Student: What is the starting design, and how does it sit? I have a 113-residue nanobody and its target, a MORN repeat-containing protein from Desulfurivibrio.

Target: MGSDTICLPNGTEYSGEMQNDKPHGWGTLVDGSGNRYEGEFKEGKMDGKGTLTQVDGMVYQGEFKDNMFHGKGTLIQPDNCRYDGEFARNRFNGLGRLVQADGSKWEGEFTEGAINGLGTITMPDGQQIPGRFKNGKFETI

Starting nanobody: QVQLQESGGGLVQAGGSLRLSCAASGNTSRVNVDGWYRQAPGKEREFVAAINVFGEANYADSVKGRFTISRDNAKNTVYLQMNSLKPEDTAVYYCASIQSPYWGQGTQVTVSS

The predicted pose of the binder on its target:
């Protein structure tokens, strides 16, 4: 059985499983610009495991809830900056690893997208500096 | 260097409406503006609304049915239409980016009773 493709009101196309006339189960959503989600849906929303690929080159792979990044996931930016870790409401939140394009890293706590709390900075030359971010300021332990 | 610029705030009577906008300037290749937060004096910043690239939105319970977020992907700009405003909506409103917190200066919304 092939998948059915339907057009949604905003010009997006959905192909996949349905329940009560809503996306539910595994499916694919593509808009007119080429942004793409493939993964689980619940009651018309991206919910469960999935992959979002944006035309600007951003890729998120991981858990979703109510159309938002949530739980564990990986976010890769167009410049190869990468985050692996926990999300809440689209934001880095909880434990994670952020790797910048220059090779520098933060491994530790995040709150509402910001580095905040205990963790370790790794410099581009590989030097590791454990400490705490508080109010935007890093303090060694 | 990237800056987020919120605008559209002001003083309004309860029951009134305001429309906020947020745009990013500078190199926007790593900046996906996707939501709104607010912070009243003496309180923690709280979630207001988010919108994904497909235009699908989520709202805090306190604003659901009164606020509408929208997004212009081509301009990397988000908007917040705020209707039926209440005094408890008084706050500085900030837009947000997915990647990391590029908080701007915010825009003050003051709702008088």
């Amino acid at each position: 059985m092939g998948s059915d493709t339907i057009c949604l009101p905003n010009g997006t196309e959905y192909s996949g499983e349905m329940q009560n006339d809503k996306p539910h189960g595994w499916g694919t959503l593509v808009d007119g610009s080429g942004n793409r989600y493939e993964g689980e849906f619940k009651e018309g929303k991206m919910d469960g495991k999935g992959t979002l690929t944006q035309v600007d080159g951003m890729v998120y792979q991981g858990e979703f809830k109510d159309n938002m990044f949530h739980g564990k996931g990986t976010l890769i930016q167009p410049d190869n900056c990468r985050y692996d870790g926990e999300f809440a409401r689209n934001r880095f939140n909880g434990l994670g690893r952020l790797v910048q394009a220059d090779g520098s890293k933060w491994e530790g706590e995040f709150t509402e997208g910001a580095i905040n709390g205990l963790g370790t900075i790794t410099m581009p030359d590989g030097q590791q500096i454990p400490g705490r971010f508080k109010n935007g300021k890093f303090e060694t332990i | 260097q990237v800056q987020l610029q919120e605008s559209g705030g002001g003083l309004v009577q309860a029951g009134g409406s305001l429309r906020l906008s947020c745009a990013a300037s500078g190199n926007t290749s790593r900046v996906n503006v996707d939501g709104w937060y607010r912070q009243a004096p003496g309180k923690e910043r709280e979630f207001v609304a988010a919108i994904n690239v497909f235009g699908e939105a989520n709202y805090a319970d306190s604003v659901k049915g009164r606020f509408t977020i929208s997004r212009d992907n081509a301009k990397n700009t988000v908007y917040l239409q705020m209707n039926s405003l209440k005094p408890e909506d008084t706050a500085v409103y900030y837009c947000a980016s997915i990647q990391s917190p590029y908080w701007g200066q915010g825009t003050q919304v003051t709702v008088s009773s």

Tutor: Every structure and outcome here is computed, with no binding measurements behind it. Numbering is sequential along each chain, not by an antibody scheme.

In CDR1, Arg30 forms a salt bridge with target Asp79, Asn32 hydrogen-bonds to target Gln54, and Asp34 engages target Asn90 and Arg91. In CDR2, Phe54 nestles among target residues including Leu29, Tyr37 and Leu52. In CDR3, Ile98 rests against target Phe69 and Leu75.

Student: What does Ser29Arg+Asn58Ser do?

Tutor: It ranks about the same, so the start remains the running best. Arg29, like serine, only grazes target Pro78. Ser58 keeps the hydrogen bond to target Asp66's backbone but leaves target Met68, which binder Phe47 and Ala50 now contact.

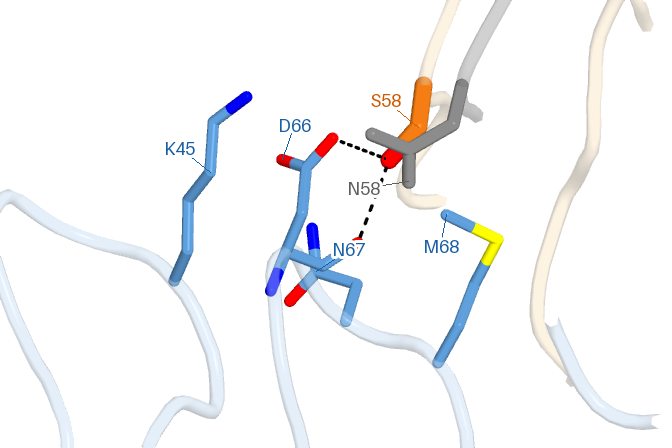
Asn58Ser is shown with the old side chain gray, the new one orange, and target residues including Asp66 and Met68 blue. Dashes in these pictures mark polar contacts in a single prediction; the text goes by what most predictions agree on, which may be fewer bonds.

Student: And Glu56Met?

Tutor: It ranks better and becomes the running best. Glutamate lay against target Asn67, while methionine also reaches target Leu29 and Met46. A flexible nonpolar chain probably suits that hydrophobic patch better than a carboxylate. Elsewhere, binder Tyr37 settles against target Arg91, whose salt bridge with binder Asp34 disappears.

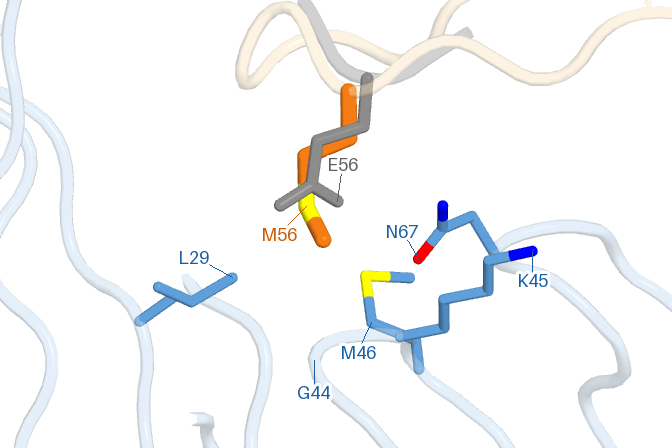
Glu56Met is shown with target Leu29, Met46 and Asn67.

Student: What about Asn32Val+Ala96Leu?

Tutor: The predicted effect is negative. Valine cannot make asparagine's hydrogen bond to target Gln54. Leu96 presses against target Arg91, while binder Ser97 loses its backbone hydrogen bond to that arginine. Either mutation could be responsible.

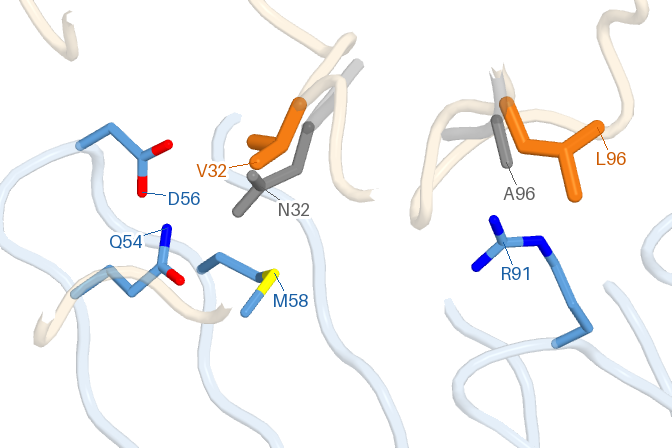
Asn32Val+Ala96Leu is shown with target Gln54, Asp56 and Arg91.

Student: How does Gln99Pro+Ser100Gly fare?

Tutor: Its rank is essentially unchanged, so it is not kept. Pro99 exchanges a hydrogen bond to target Gln77 for nonpolar contact with target Leu75 and Phe92, and position 100 stays peripheral. Binder Asp34 regains its salt bridge while Asn32 loses its bond to target Gln54, so gains and losses may cancel.

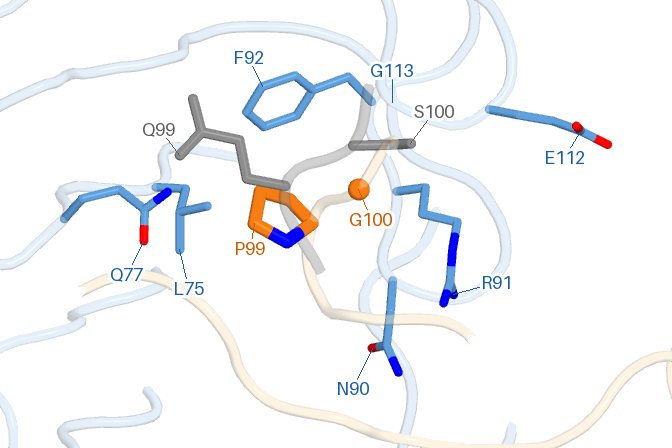
Gln99Pro+Ser100Gly is shown with target Leu75, Gln77, Phe92 and Gly113.

Student: And Val53Gln+Pro101Met?

Tutor: This variant ranks lower. Gln53 hydrogen-bonds to target Gln54 and meets Leu52, but gives up valine's contact with target Asn35. Met101 loses proline's seat on target Ala114. The lost packing may outweigh the new bond.

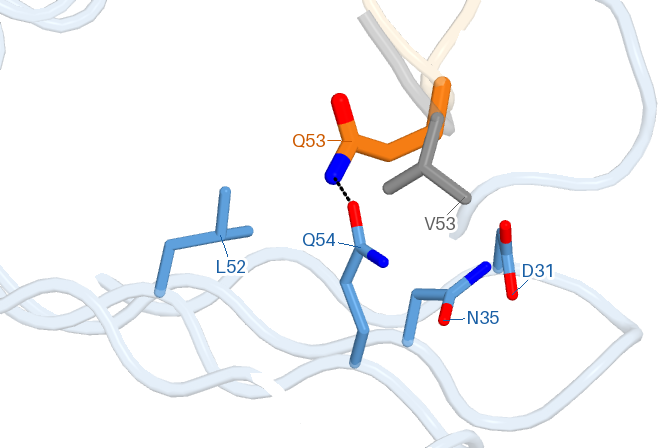
Val53Gln is shown with target Asn35, Leu52 and Gln54.

Student: What happens with Arg30Gly+Ser100Gly?

Tutor: It is expected to be a weaker binder. In the running best, Arg30 lies along target Gln77 and Cys81, pairs with Asp79 and hydrogen-bonds to target Gln100. Glycine surrenders those interactions. Contacts at binder position 100 are unchanged, making the missing arginine the likelier cause.

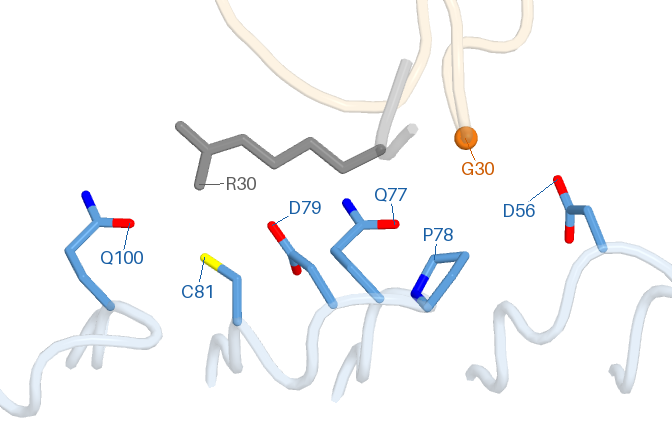
Arg30Gly is shown with target Gln77, Asp79, Cys81 and Gln100.

Student: And Ser97Glu?

Tutor: It ranks worse. The backbone hydrogen bond to target Arg91 persists, but glutamate gains no salt bridge. Binder Arg30 leaves target Cys81, and binder Asn58 loses its bond to target Asp66. The local contacts don't explain the decline.

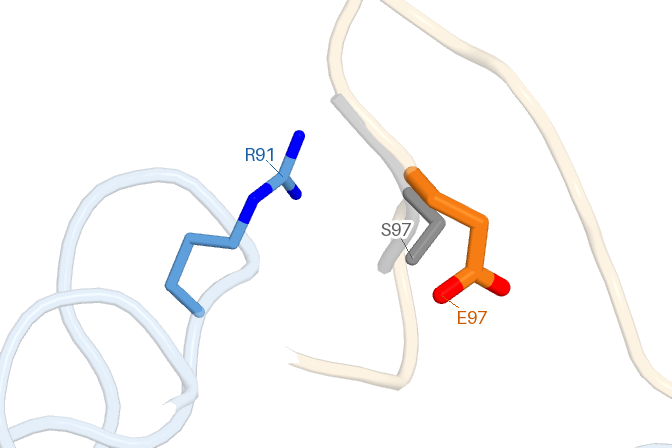
Ser97Glu is shown with target Arg91.

Student: What about Ser29Tyr+Asp34Ile?

Tutor: The pair is predicted to destabilize the complex. Tyr29 spreads across target Asp56, Gln77 and Pro78, but neighboring Arg30 loses its salt bridge to target Asp79. Ile34 cannot replace aspartate's hydrogen bond to target Asn90. Added surface contact apparently fails to repay these polar losses.

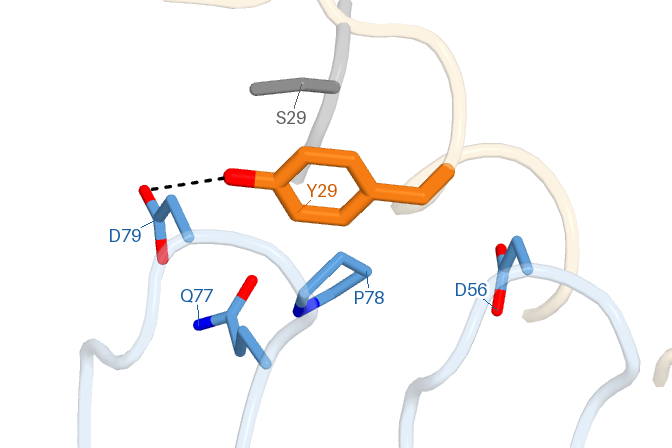
Ser29Tyr is shown with target Asp56, Gln77, Pro78 and Asp79, with the old binder laid onto the new pose.

Student: How does Ala50Leu+Ile98Phe compare?

Tutor: It ranks lower, although both side chains reach further. Leu50 adds target Arg89, and Phe98 adds target Met58 and Asn90 while keeping Phe69. However, binder Phe47 loses target Met68 and binder Met56 loses target Met46, suggesting that the bulk unsettles existing packing.

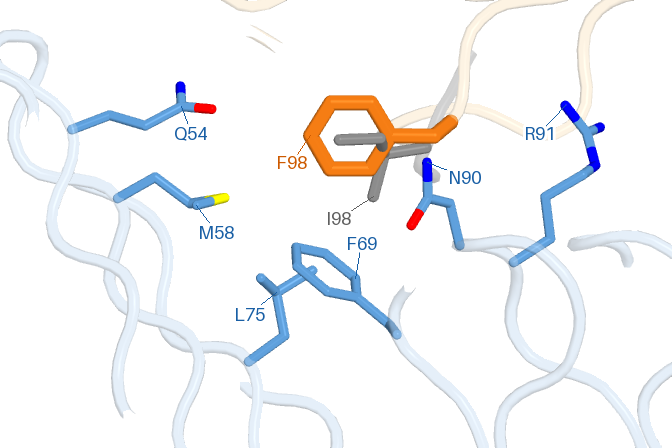
Ile98Phe is shown with target Met58, Phe69 and Asn90.

Student: And Ala50Tyr+Asn58Ile?

Tutor: That ranks far worse. Tyr50 gains hydrogen bonds to target Asn90 and the backbone of Asn67. Ile58 leans on target Lys45, abandoning asparagine's bonds to target Asp66 and Asn67. Crowding by the ring, a nonpolar chain facing a polar loop, or both could explain it.

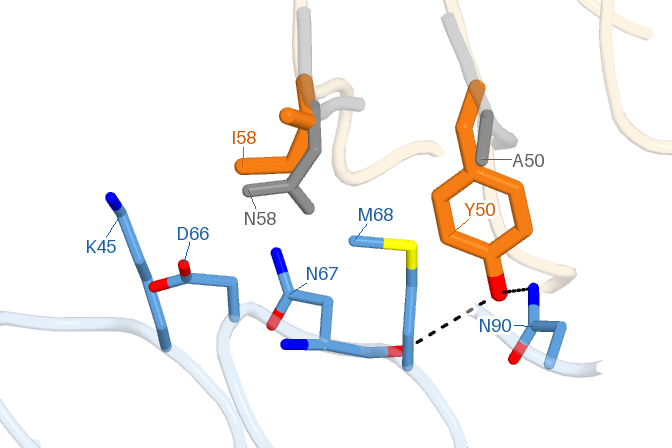
Ala50Tyr+Asn58Ile is shown with target Lys45, Asp66, Asn67 and Asn90.

Student: What does Arg30Phe+Ser100Gly do?

Tutor: Its predicted effect is negative. Phe30 merely brushes target Gln77 and Asp79, and Gly100 makes little contact. Since glycine and phenylalanine both fall short at position 30 alongside Gly100, arginine's charge and hydrogen bonding probably matter more than size alone.

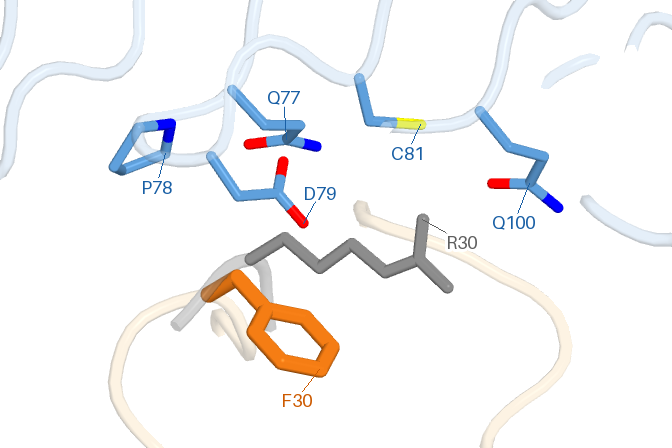
Arg30Phe is shown with target Gln77, Asp79 and Cys81.

Student: And Asn52Lys+Ser100Leu?

Tutor: It is expected to be a much weaker binder. Asn52 hardly engaged the target, whereas lysine reaches target Met46 and Phe69 and hydrogen-bonds to Asn90. Leu100 only skims target Arg91. Placing a charge among hydrophobic residues may be costly, and binder Arg30 loses packing while Asn32 switches from target Gln54 to Asp56.

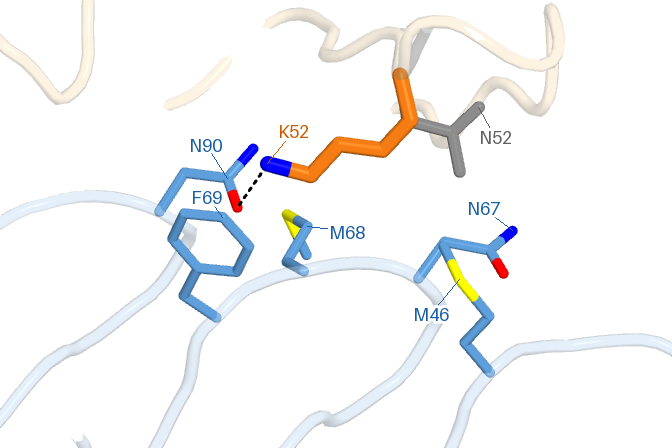
Asn52Lys is shown with target Met46, Phe69 and Asn90.

Student: What about Val33Leu+Gln99Pro?

Tutor: It ranks higher, and both mutations join Met56 in the running best. Pro99 again trades target Gln77 for Leu75 and Phe92. This time binder Asn32 adds a bond to target Asp56 without losing Gln54, and binder Asp34 recovers its salt bridge. Neither residue at position 33 contacts the target consistently. Because proline paired with Gly100 was neutral, leucine may help indirectly by shaping CDR1.

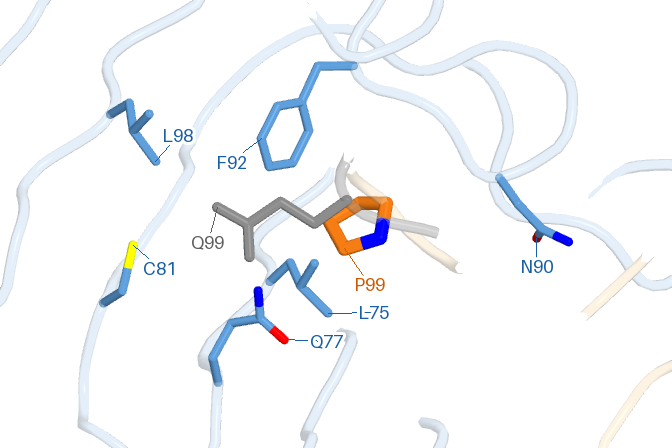
Gln99Pro is shown with target Leu75, Gln77 and Phe92.

Student: How does Phe54Gln+Pro99Glu fare?

Tutor: It is predicted to destabilize the complex greatly. Gln54 hydrogen-bonds to the target backbone at Leu29 and Asn35, but loses the ring's contacts with target Arg36, Tyr37, Met46 and Leu52. Glu99 bonds to target Gln77, leaving Leu75 and Phe92. Both swap hydrophobic packing for polar contacts, the probable cost, though their shares cannot be separated.

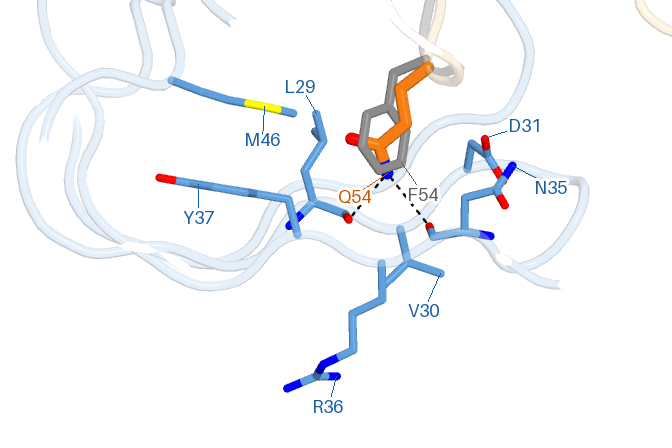
Phe54Gln is shown with target Leu29, Asn35, Tyr37 and Met46.

Student: And Asn58Ser alone?

Tutor: It ranks about level, so the running best stands. Asparagine here touches target Asp66 and hydrogen-bonds to Asn67. Serine keeps the latter bond and adds one to Asp66's backbone, apparently an even exchange between small polar residues.

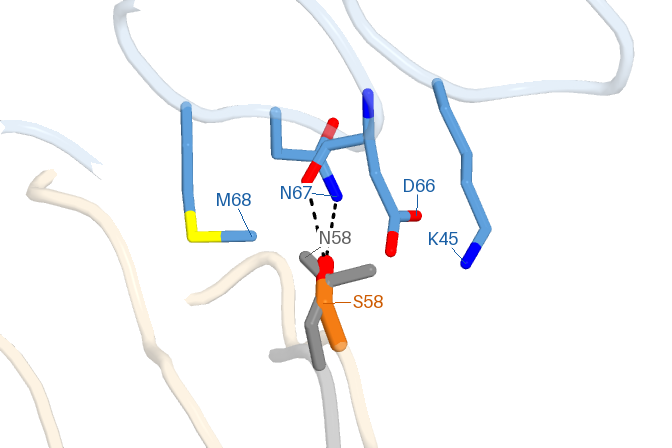
Asn58Ser is shown with target Asp66, Asn67 and Met68.

Student: What about Asn58Ser+Ser100Gly?

Tutor: The predicted effect is positive, and both mutations are kept. Ser58 now hydrogen-bonds to the backbone and side chain of target Asp66. Gly100 lightly touches target Arg91, Glu112 and Gly113, where serine had no consistent contact. As Asn58Ser alone was neutral, glycine appears to make the difference in this background, perhaps by letting CDR3 bend between its prolines.

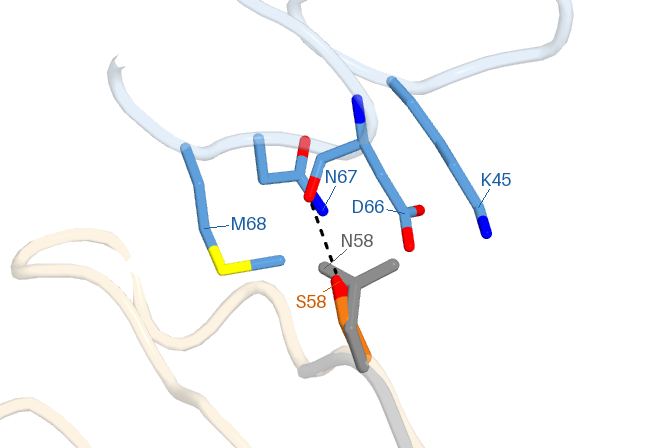
Asn58Ser is shown with target Lys45, Asp66 and Asn67.

Student: Which design is best overall?

Tutor: The one carrying Val33Leu+Glu56Met+Asn58Ser+Gln99Pro+Ser100Gly. It ranks far better than the start, and its interface is predicted with confidence.

Final nanobody: QVQLQESGGGLVQAGGSLRLSCAASGNTSRVNLDGWYRQAPGKEREFVAAINVFGMASYADSVKGRFTISRDNAKNTVYLQMNSLKPEDTAVYYCASIPGPYWGQGTQVTVSS

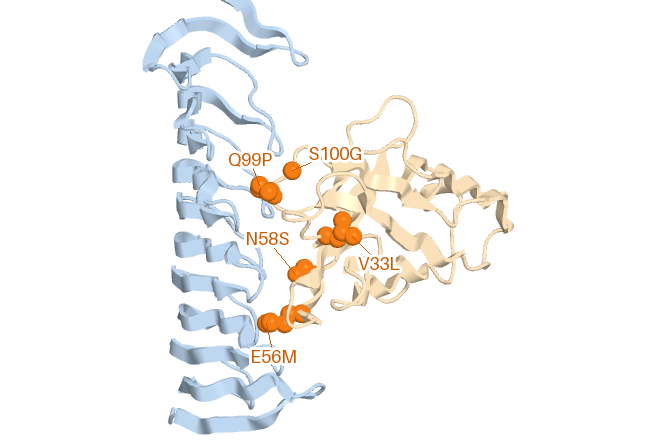
The whole final complex shows the target in pale blue, the binder in pale orange, and side chains that differ from the start as orange spheres.

Student: So what does this target want from a binder?

Tutor: The predictions favor nonpolar side chains on its hydrophobic patches: aromatic Phe54 and flexible Met56 around target Leu29, Ile98 on target Phe69, and Pro99 against target Leu75 and Phe92. Around these, they favor matched polar partners: Arg30 for target Asp79, Asn32 for target Gln54 and Asp56, Asp34 for target Asn90 and Arg91, and a small hydrogen-bonding residue at 58 for target Asp66. Context matters, since Pro99's gain comes with Leu33, and Ser58's with Gly100.

Although the evidence is mostly from paired mutations, the predictions argue against replacing the binder's Arg30, making position 54 polar, enlarging Ala50, or putting lysine at 52 or glutamate at 97. They generally disfavor new contacts that come at the expense of these established partners.